# Minibinder mutants against a Pseudomonas DUF3077 domain-containing protein

Target sequence: MNTQIVDDDLPTSVFTVRSDLSSEDALVNASELLASVSAMANEQAFSSSGTQRLQTFGLAQLIESAHLLVNDALKKTNPVTF

Starting binder: DDEEERRRVQIIRALTEVIALIRSAVEQADDPVELGEAAQPVLTRIVEYVMENNEGVDEEVVEDLENAMYDFDEFLAELLEEES

Backbone model:
């Protein structure tokens, strides 16, 4: 279990191999991560109140801007998506 | 509570990873300058917001985010010098 190996038979679900990613794959991973972070920020905002809620909503909006940026970049490489 | 603070930390760490992923995408893009210039202002605003709104977050977590942005900015600056 403690062997970190290059064996192809092992599941690839263990930690990331980002150095192997193409530009498109890096953007897909960024889009998925931004979607997850957006969900986390919105959930935290809904469970918060007062100034903290407003601050968390602000961050969520900026995260959505980054998500749109990434998806637009992917759209240029794959014209099927909206 | 402690779970909310951990979630806040996880959000910032995920954003640090997002910056690294986008930098990698720029490095390997067909038009790195176009993608990098589009991304820079959006990522900068996120980092600025976190720097202004990080009460209670470990200094190391915020510093990692700032360093990721520095790496991105430095890389883009080198690209732009080659374009001139």
């Amino acid at each position: 279990m403690n062997t970190q190996i290059v064996d192809d038979d092992l599941p690839t679900s263990v930690f990331t191999v980002r150095s192997d990613l193409s530009s498109e794959d890096a953007l897909v991973n960024a889009s998925e991560l931004l979607a997850s972070v957006s969900a986390m920020a919105n959930e935290q905002a809904f469970s918060s109140s007062g100034t903290q809620r407003l601050q968390t909503f602000g961050l969520a909006q900026l995260i959505e801007s980054a998500h749109l940026l990434v998806n637009d970049a992917l759209k240029k490489t794959n014209p099927v998506t909206f | 509570d402690d779970e909310e603070e951990r979630r806040r930390v996880q959000i910032i760490r995920a954003l640090t990873e997002v910056i690294a992923l986008i930098r990698s995408a720029v490095e390997q893009a067909d038009d790195p300058v176009e993608l990098g210039e589009a991304a820079q202002p959006v990522l900068t605003r996120i980092v600025e917001y976190v720097m202004e709104n990080n009460e209670g977050v470990d200094e190391e977590v915020v510093e990692d985010l700032e360093n990721a942005m520095y790496d991105f900015d430095e890389f883009l600056a080198e690209l732009l010098e080659e374009e001139s």

All structures and mutational effects came from computation, and none was measured experimentally.

## Helix 1 and the Leu62 patch

The first mutant put methionine in place of binder Arg8 (grazing target Gln44 and Gln52), glutamine in place of Leu21 (on target Arg18, Asn29 and Ala30) and alanine in place of Arg45 (on target Leu62). It was predicted to be neutral, so the starting design remained the template. Gln21 hydrogen-bonded to target Asn29, and Ala45 still reached Leu62.

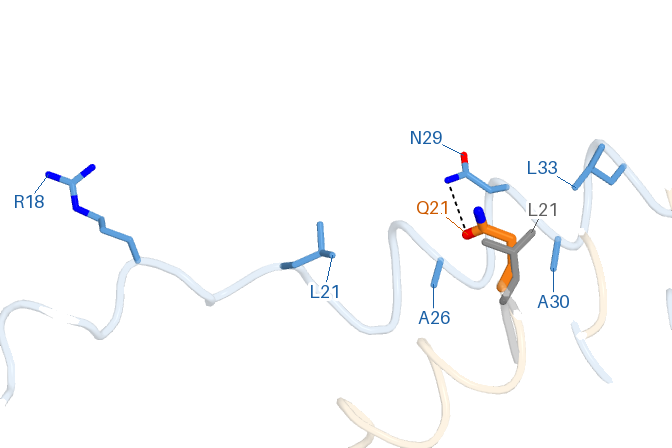
Glutamine in place of Leu21 near target Asn29 and Ala30, with the old side chain gray, the new orange and the target blue. Here and below, any dashes link polar atoms that lie close in one sampled model; some don't hold up in repeat predictions, and the text doesn't count them.

Next came leucine in place of Glu17 (salt-bridged to target Arg18), lysine in place of Ala20 (without steady contact) and valine in place of Ile22 (on target Val70). These mutations were predicted to impair binding. The salt bridge disappeared and the shorter Val22 only brushed Val70; either loss may have mattered.

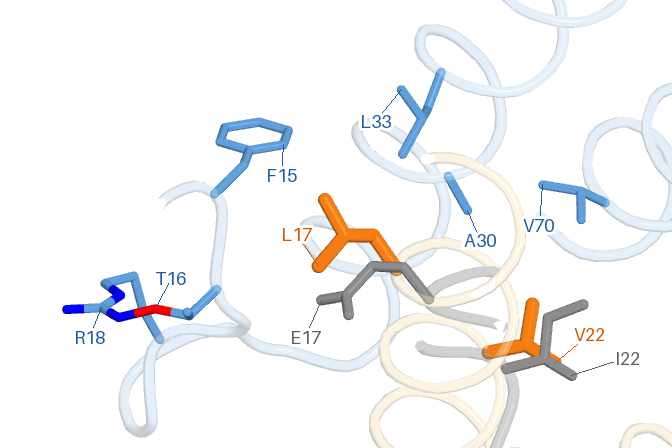
Leucine in place of Glu17 and valine in place of Ile22, near target Arg18 and Val70.

Another mutant had glutamate in place of Gln10 and glycine in place of Ala29, which grazed target Met40 and Ser23 respectively, plus serine in place of Tyr49, which lay on target Gln55, Gly58, Leu59 and Leu62. Predicted to improve binding, it became the template. Ser49 made little contact, but binder Ala38 and Ala39 settled on target Leu69. Removing the ring perhaps let helix 2 seat better, though no mutation was isolated.

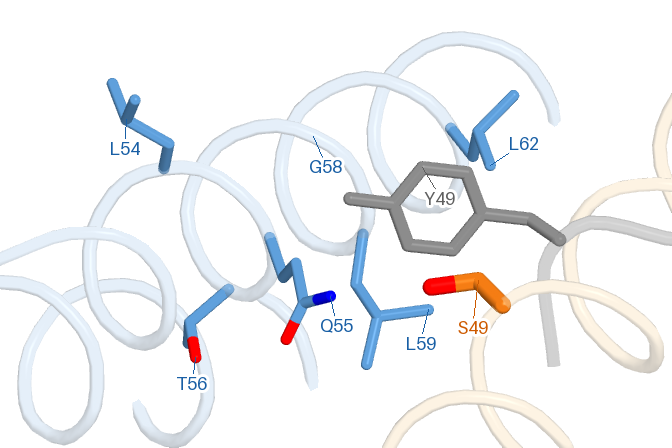
Serine in place of Tyr49, near target Gln55, Leu59 and Leu62.

Serine in place of Glu17 (now just skimming target Leu33) accompanied glutamate in place of Leu21 (on target Asn29 and Ala30) and phenylalanine in place of Leu35 (skimming target Leu27, Leu69 and Ala73). The set was predicted to be neutral. Phe35 packed on all three and on target Val70, but contacts lost elsewhere possibly offset this.

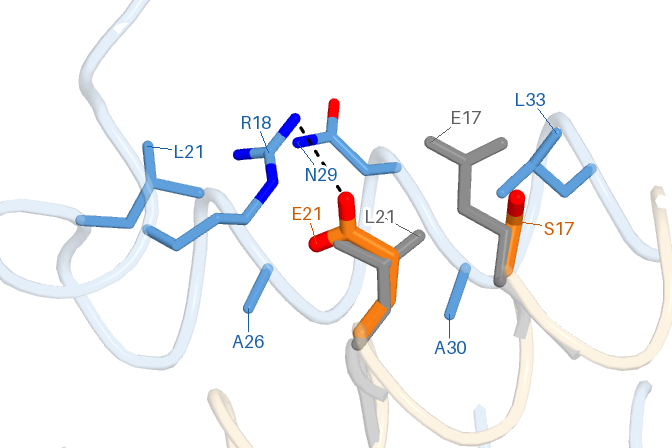
Glutamate in place of Leu21 and serine in place of Glu17, near target Asn29 and Leu33.

## The hydrophobic face and its borders

One mutant combined tryptophan in place of Glu4 (whose backbone hydrogen-bonded to target Gln44), leucine in place of Val18 (on target Leu33 and Leu34) and arginine in place of Ile46 (on target Leu59 and Leu62). It was predicted to be strongly deleterious, and no reliable complex emerged. Burying a charge among leucines was one plausible cause.

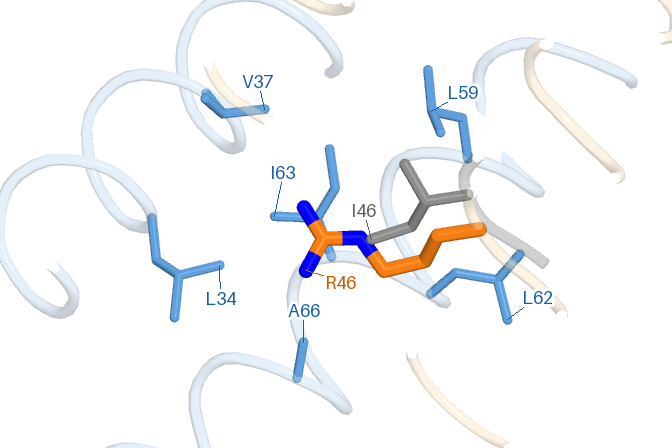
Arginine in place of Ile46, near target Leu59 and Leu62.

Valine in place of Leu15 (on target Val37 and Ile63) came with asparagine in place of Arg45 (on target Leu62) and valine in place of Asp71 (away from the interface). Binding was predicted to be severely impaired. Asn45 kept its contact, whereas Val15 lost Ile63 and hardly reached Val37, suggesting an underfilled hydrophobic patch.

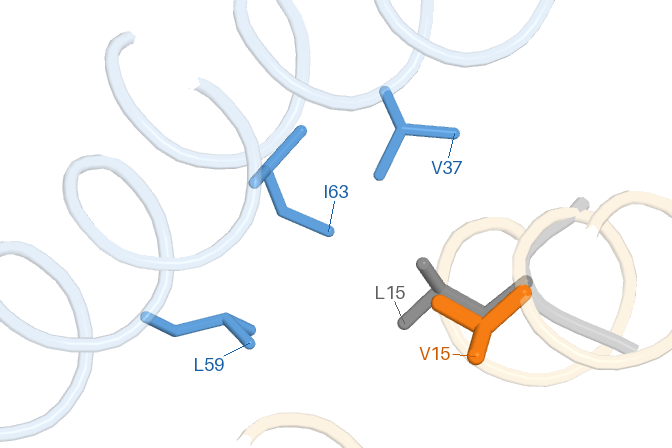
Valine in place of Leu15, near target Val37 and Ile63.

The next mutations were aspartate in place of Glu4 (backbone bonded to target Gln44), lysine in place of Arg7 (hydrogen-bonded to target Gln44 and Ser47) and lysine in place of Ile22 (on target Val70). They were predicted to impair binding greatly, leaving the pose uncertain. Lysine may have been a poor substitute both for arginine's branched hydrogen-bonding group and for a nonpolar contact.

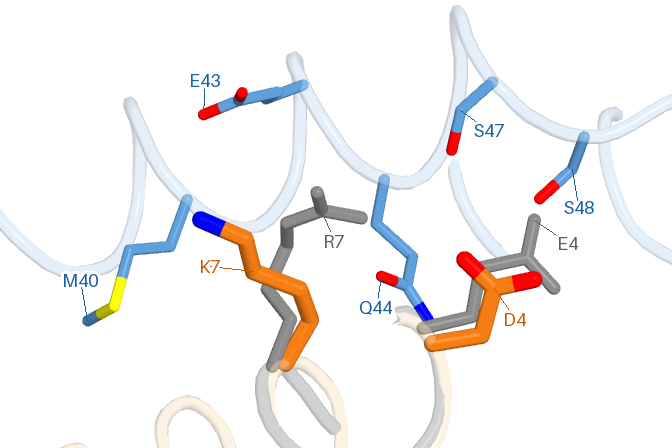
Lysine in place of Arg7 and aspartate in place of Glu4, overlaid on the template's pose near target Gln44 and Ser47.

Threonine in place of Glu34 (salt-bridged to target Lys76) joined histidine in place of Ala39 (on target Leu69) and glutamine in place of Asn53 (hydrogen-bonded to target Gln52). The predicted effect was neutral. Both polar links vanished, perhaps balanced by His39 reaching target Val70 and Gln53 resting on target Gln55.

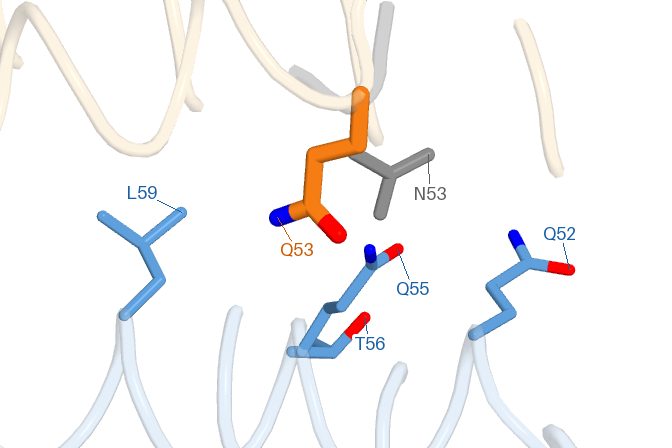
Glutamine in place of Asn53, near target Gln52 and Gln55.

Lysine in place of Glu4 (backbone bonded to target Gln44) was tried with tyrosine in place of Glu17 (skimming target Leu33) and arginine in place of Ala25 (against target Ser23 and Leu27). This was predicted to be highly deleterious. All three kept contact, but binder Arg7, Ala14 and Gln28 lost interactions, as though added bulk had shifted helix 1.

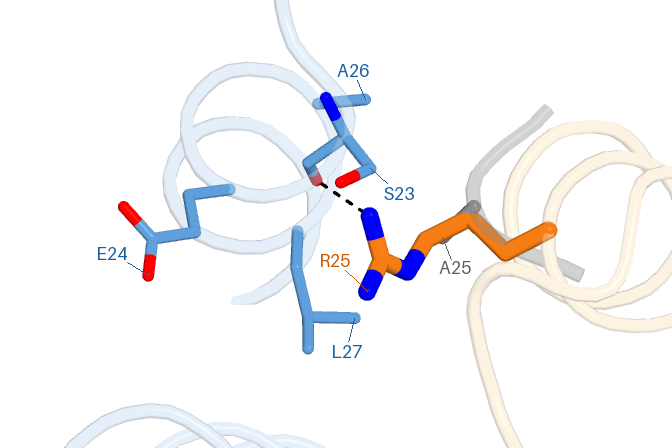
Arginine in place of Ala25, near target Ser23 and Leu27.

Isoleucine in place of Ala20 (without steady contact) went with methionine in place of Arg45 (on target Leu62) and tyrosine in place of Ile46 (on target Leu59 and Leu62). The mutant was predicted to impair binding sharply and had no trustworthy pose. Like arginine earlier, tyrosine may have been too large for position 46.

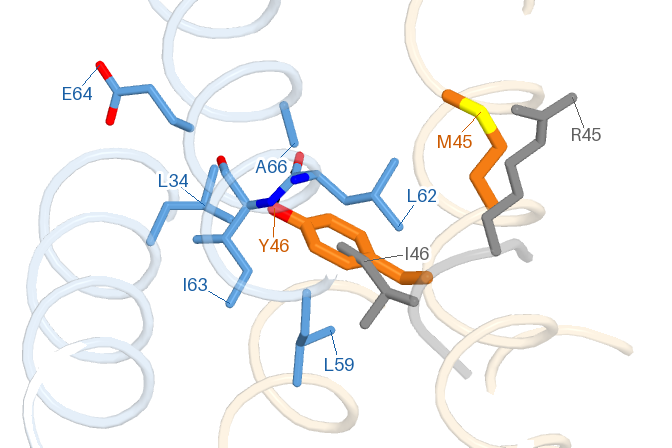
Tyrosine in place of Ile46 and methionine in place of Arg45, near target Leu59 and Leu62.

## Along helix 1

A further mutant carried asparagine in place of Arg23 (off the interface), methionine in place of Gln28 (hydrogen-bonded to the target Leu21 backbone) and arginine in place of Ala38 (on target Leu69). It was predicted to leave binding about unchanged. Met28 lost the hydrogen bond, while Arg38 formed a possibly compensating salt bridge with target Asp72.

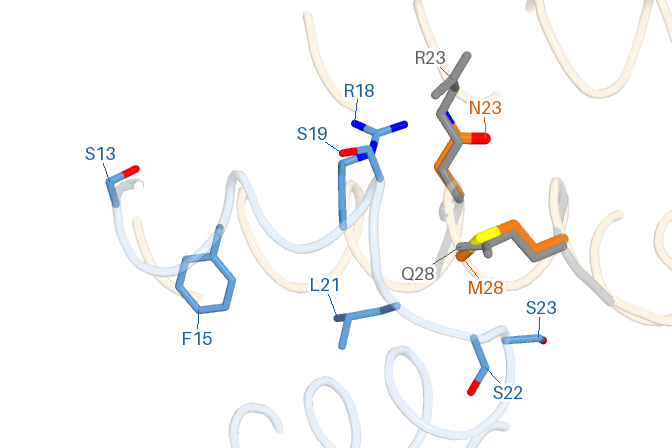
Methionine in place of Gln28 and asparagine in place of Arg23, near target Leu21 and Ser23.

Glutamine in place of Glu4 (backbone bonded to target Gln44) was combined with leucine in place of Ile22 (on target Val70) and leucine in place of Asp31 (without steady contact). Together they were predicted to be deleterious. Gln4 added a hydrogen bond to the target Ser47 backbone, and Leu31 reached target Leu27. However, binder Ala25, Glu34 and Ala39 lost interactions, so the leucines may have disturbed that end of the interface.

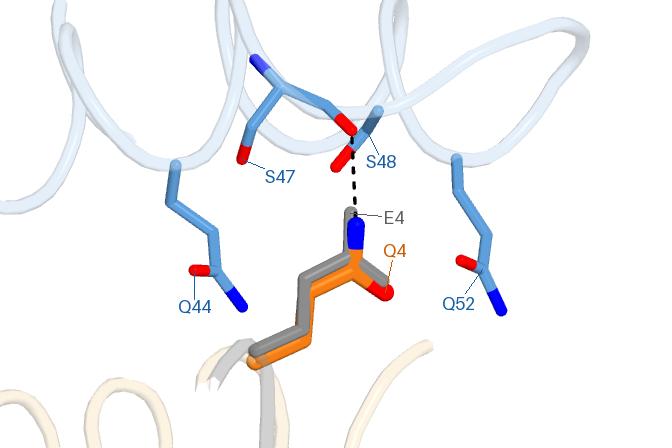
Glutamine in place of Glu4, near target Gln44 and Ser47.

Then came phenylalanine in place of Ala14 (on target Leu33 and Val37), tyrosine in place of Glu17 (skimming Leu33) and isoleucine in place of Ala25 (against target Ser23 and Leu27). They were predicted to be severely deleterious, with no dependable docking. Crowding seemed likely, but Tyr17 had also accompanied the earlier enlargement of Ala25, so their effects could not be separated.

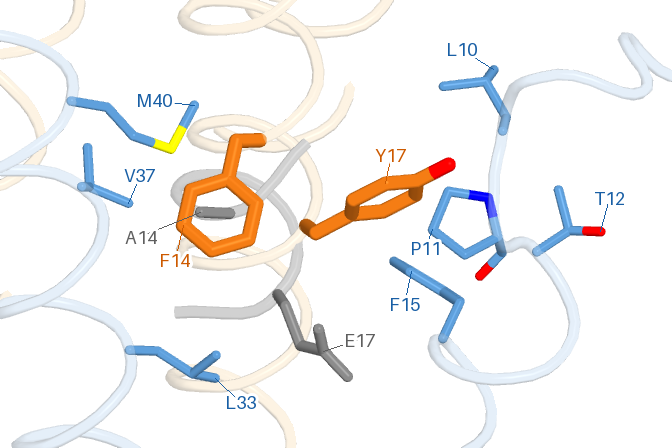
Phenylalanine in place of Ala14 and tyrosine in place of Glu17, near target Leu33 and Val37.

Glycine in place of Ala14 (on target Leu33 and Val37) joined threonine in place of Gln28 (bonded to the target Leu21 backbone) and asparagine in place of Ser49 (grazing target Gln55, Leu59 and Leu62). The mutant was predicted to be neutral. Gly14 gave up packing, possibly offset by Thr28 and Asn49 hydrogen-bonding to the backbones of target Ser23 and Gln55 respectively.

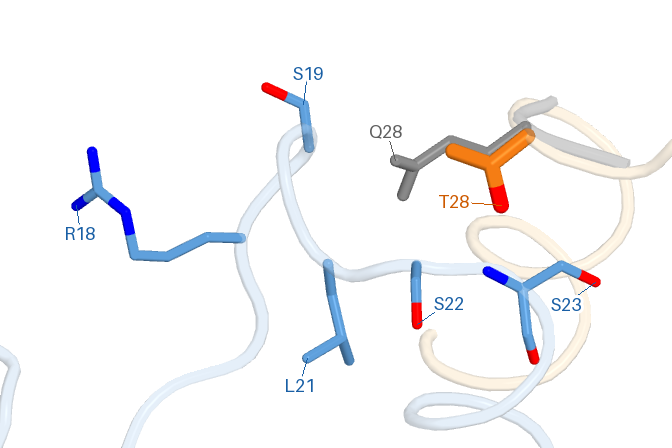
Threonine in place of Gln28, near target Leu21 and Ser23.

Glutamine in place of Glu4 (backbone bonded to target Gln44) returned alongside methionine in place of Arg8 (grazing target Gln44 and Gln52) and serine in place of Gly29 (grazing target Ser23). This combination was predicted to be beneficial and became the template. Gln4 packed on Gln44 and hydrogen-bonded to both the backbone and side chain of target Ser47, while Met8 and Ser29 stayed peripheral. The amide plausibly helped, although its earlier appearance showed that accompanying mutations mattered.

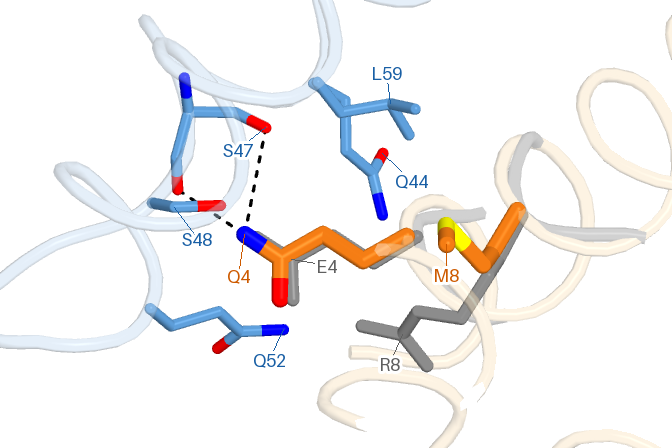
Glutamine in place of Glu4 and methionine in place of Arg8, near target Gln44 and Ser47.

Leucine in place of Ala14 (on target Leu33 and Val37) came with lysine in place of Gln28 (on target Ser22 and Ser23) and alanine in place of Arg45 (on target Leu62). No appreciable change in binding was predicted. Leu14 traded Leu33 for target Met40, and Lys28 hydrogen-bonded to the backbones of target Arg18 and Leu21. Arginine again appeared dispensable at position 45.

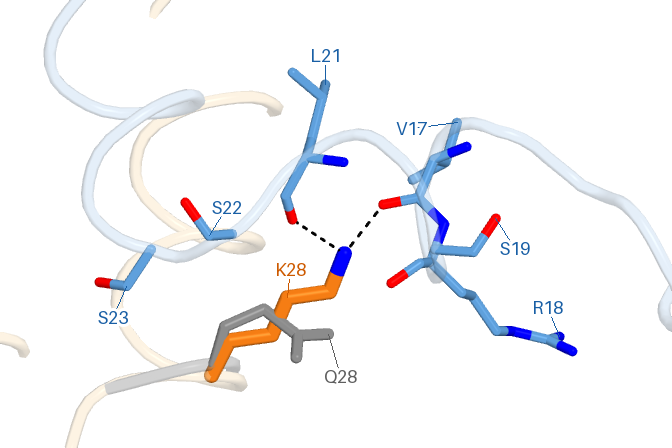
Lysine in place of Gln28, near target Arg18, Leu21 and Ser23.

Threonine in place of Gln4 and tyrosine in place of Arg7, both hydrogen-bonded to target Gln44 and Ser47, accompanied tyrosine in place of Arg45 (on target Leu62). The set was predicted to impair binding. Thr4 and Tyr7 still packed on Gln44, but those hydrogen bonds and Arg7's salt bridge to target Glu43 were gone, probably explaining the decline.

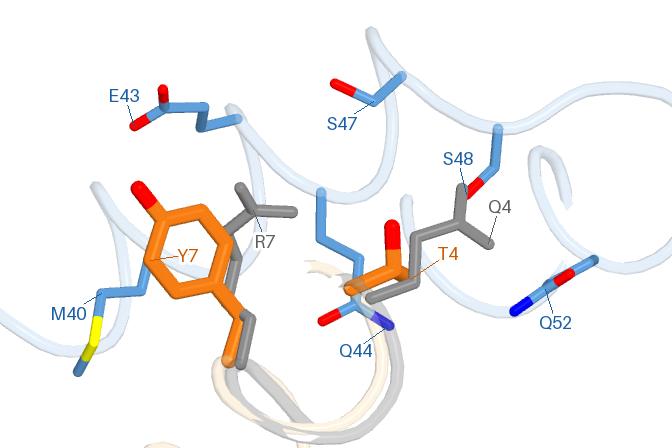
Tyrosine in place of Arg7 and threonine in place of Gln4, near target Glu43, Gln44 and Ser47.

Phenylalanine in place of Leu21 (on target Asn29 and Ala30) joined tyrosine in place of Ser24 (skimming target Ala26) and leucine in place of Gln28 (on target Ser22 and Ser23). These were predicted to be neutral. Phe21 spread onto target Ala26 and Leu33, and Tyr24 onto target Arg18 and Leu21; the contacts did not explain the lack of benefit.

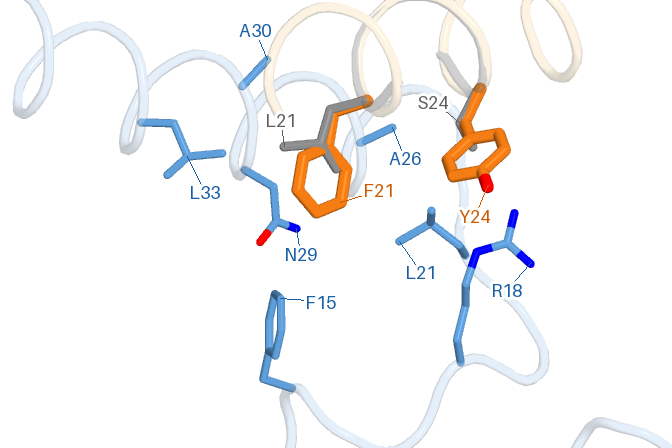
Phenylalanine in place of Leu21 and tyrosine in place of Ser24, near target Arg18, Ala26 and Leu33.

## The whole interface

The best design carried Gln4, Met8, Glu10, Ser29 and Ser49 forward, and was predicted to bind better than the start, with a confidently modelled interface.

Final binder: DDEQERRMVEIIRALTEVIALIRSAVEQSDDPVELGEAAQPVLTRIVESVMENNEGVDEEVVEDLENAMYDFDEFLAELLEEES

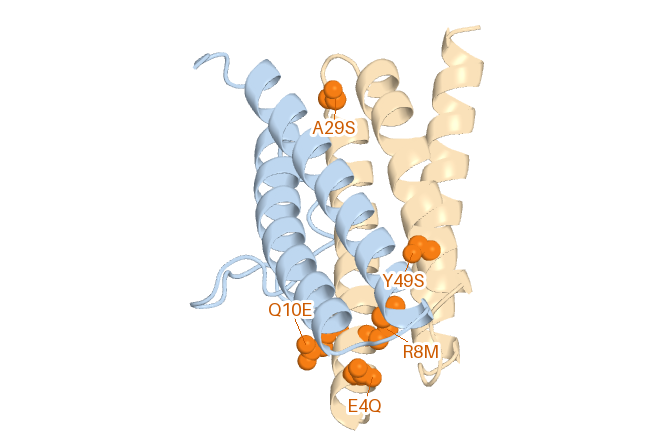
The final complex, with the target pale blue, the binder pale orange and changed side chains as orange spheres.

The predictions favored a closely fitted aliphatic core: binder Ile11 on target Met40 and Ala41, Leu15 on Val37 and Ile63, Val18 on Leu33 and Leu34, Ile22 on Val70, and Val42 and Ile46 along the target's Leu62–Ala66 stretch. At the polar end, they favored binder Gln4 and Arg7 bonding to the target's Glu43, Gln44 and Ser47 patch. Small residues suited binder positions 25 and 49, while 21 and 28 accepted varied chemistry.

Since mutations always came in groups, the cautions remained inferences. The predictions argued against shortening binder Leu15, replacing Arg7 or Ile22, putting charge or bulk at 46, enlarging Ala25 and placing aromatic rings at 14 and 17.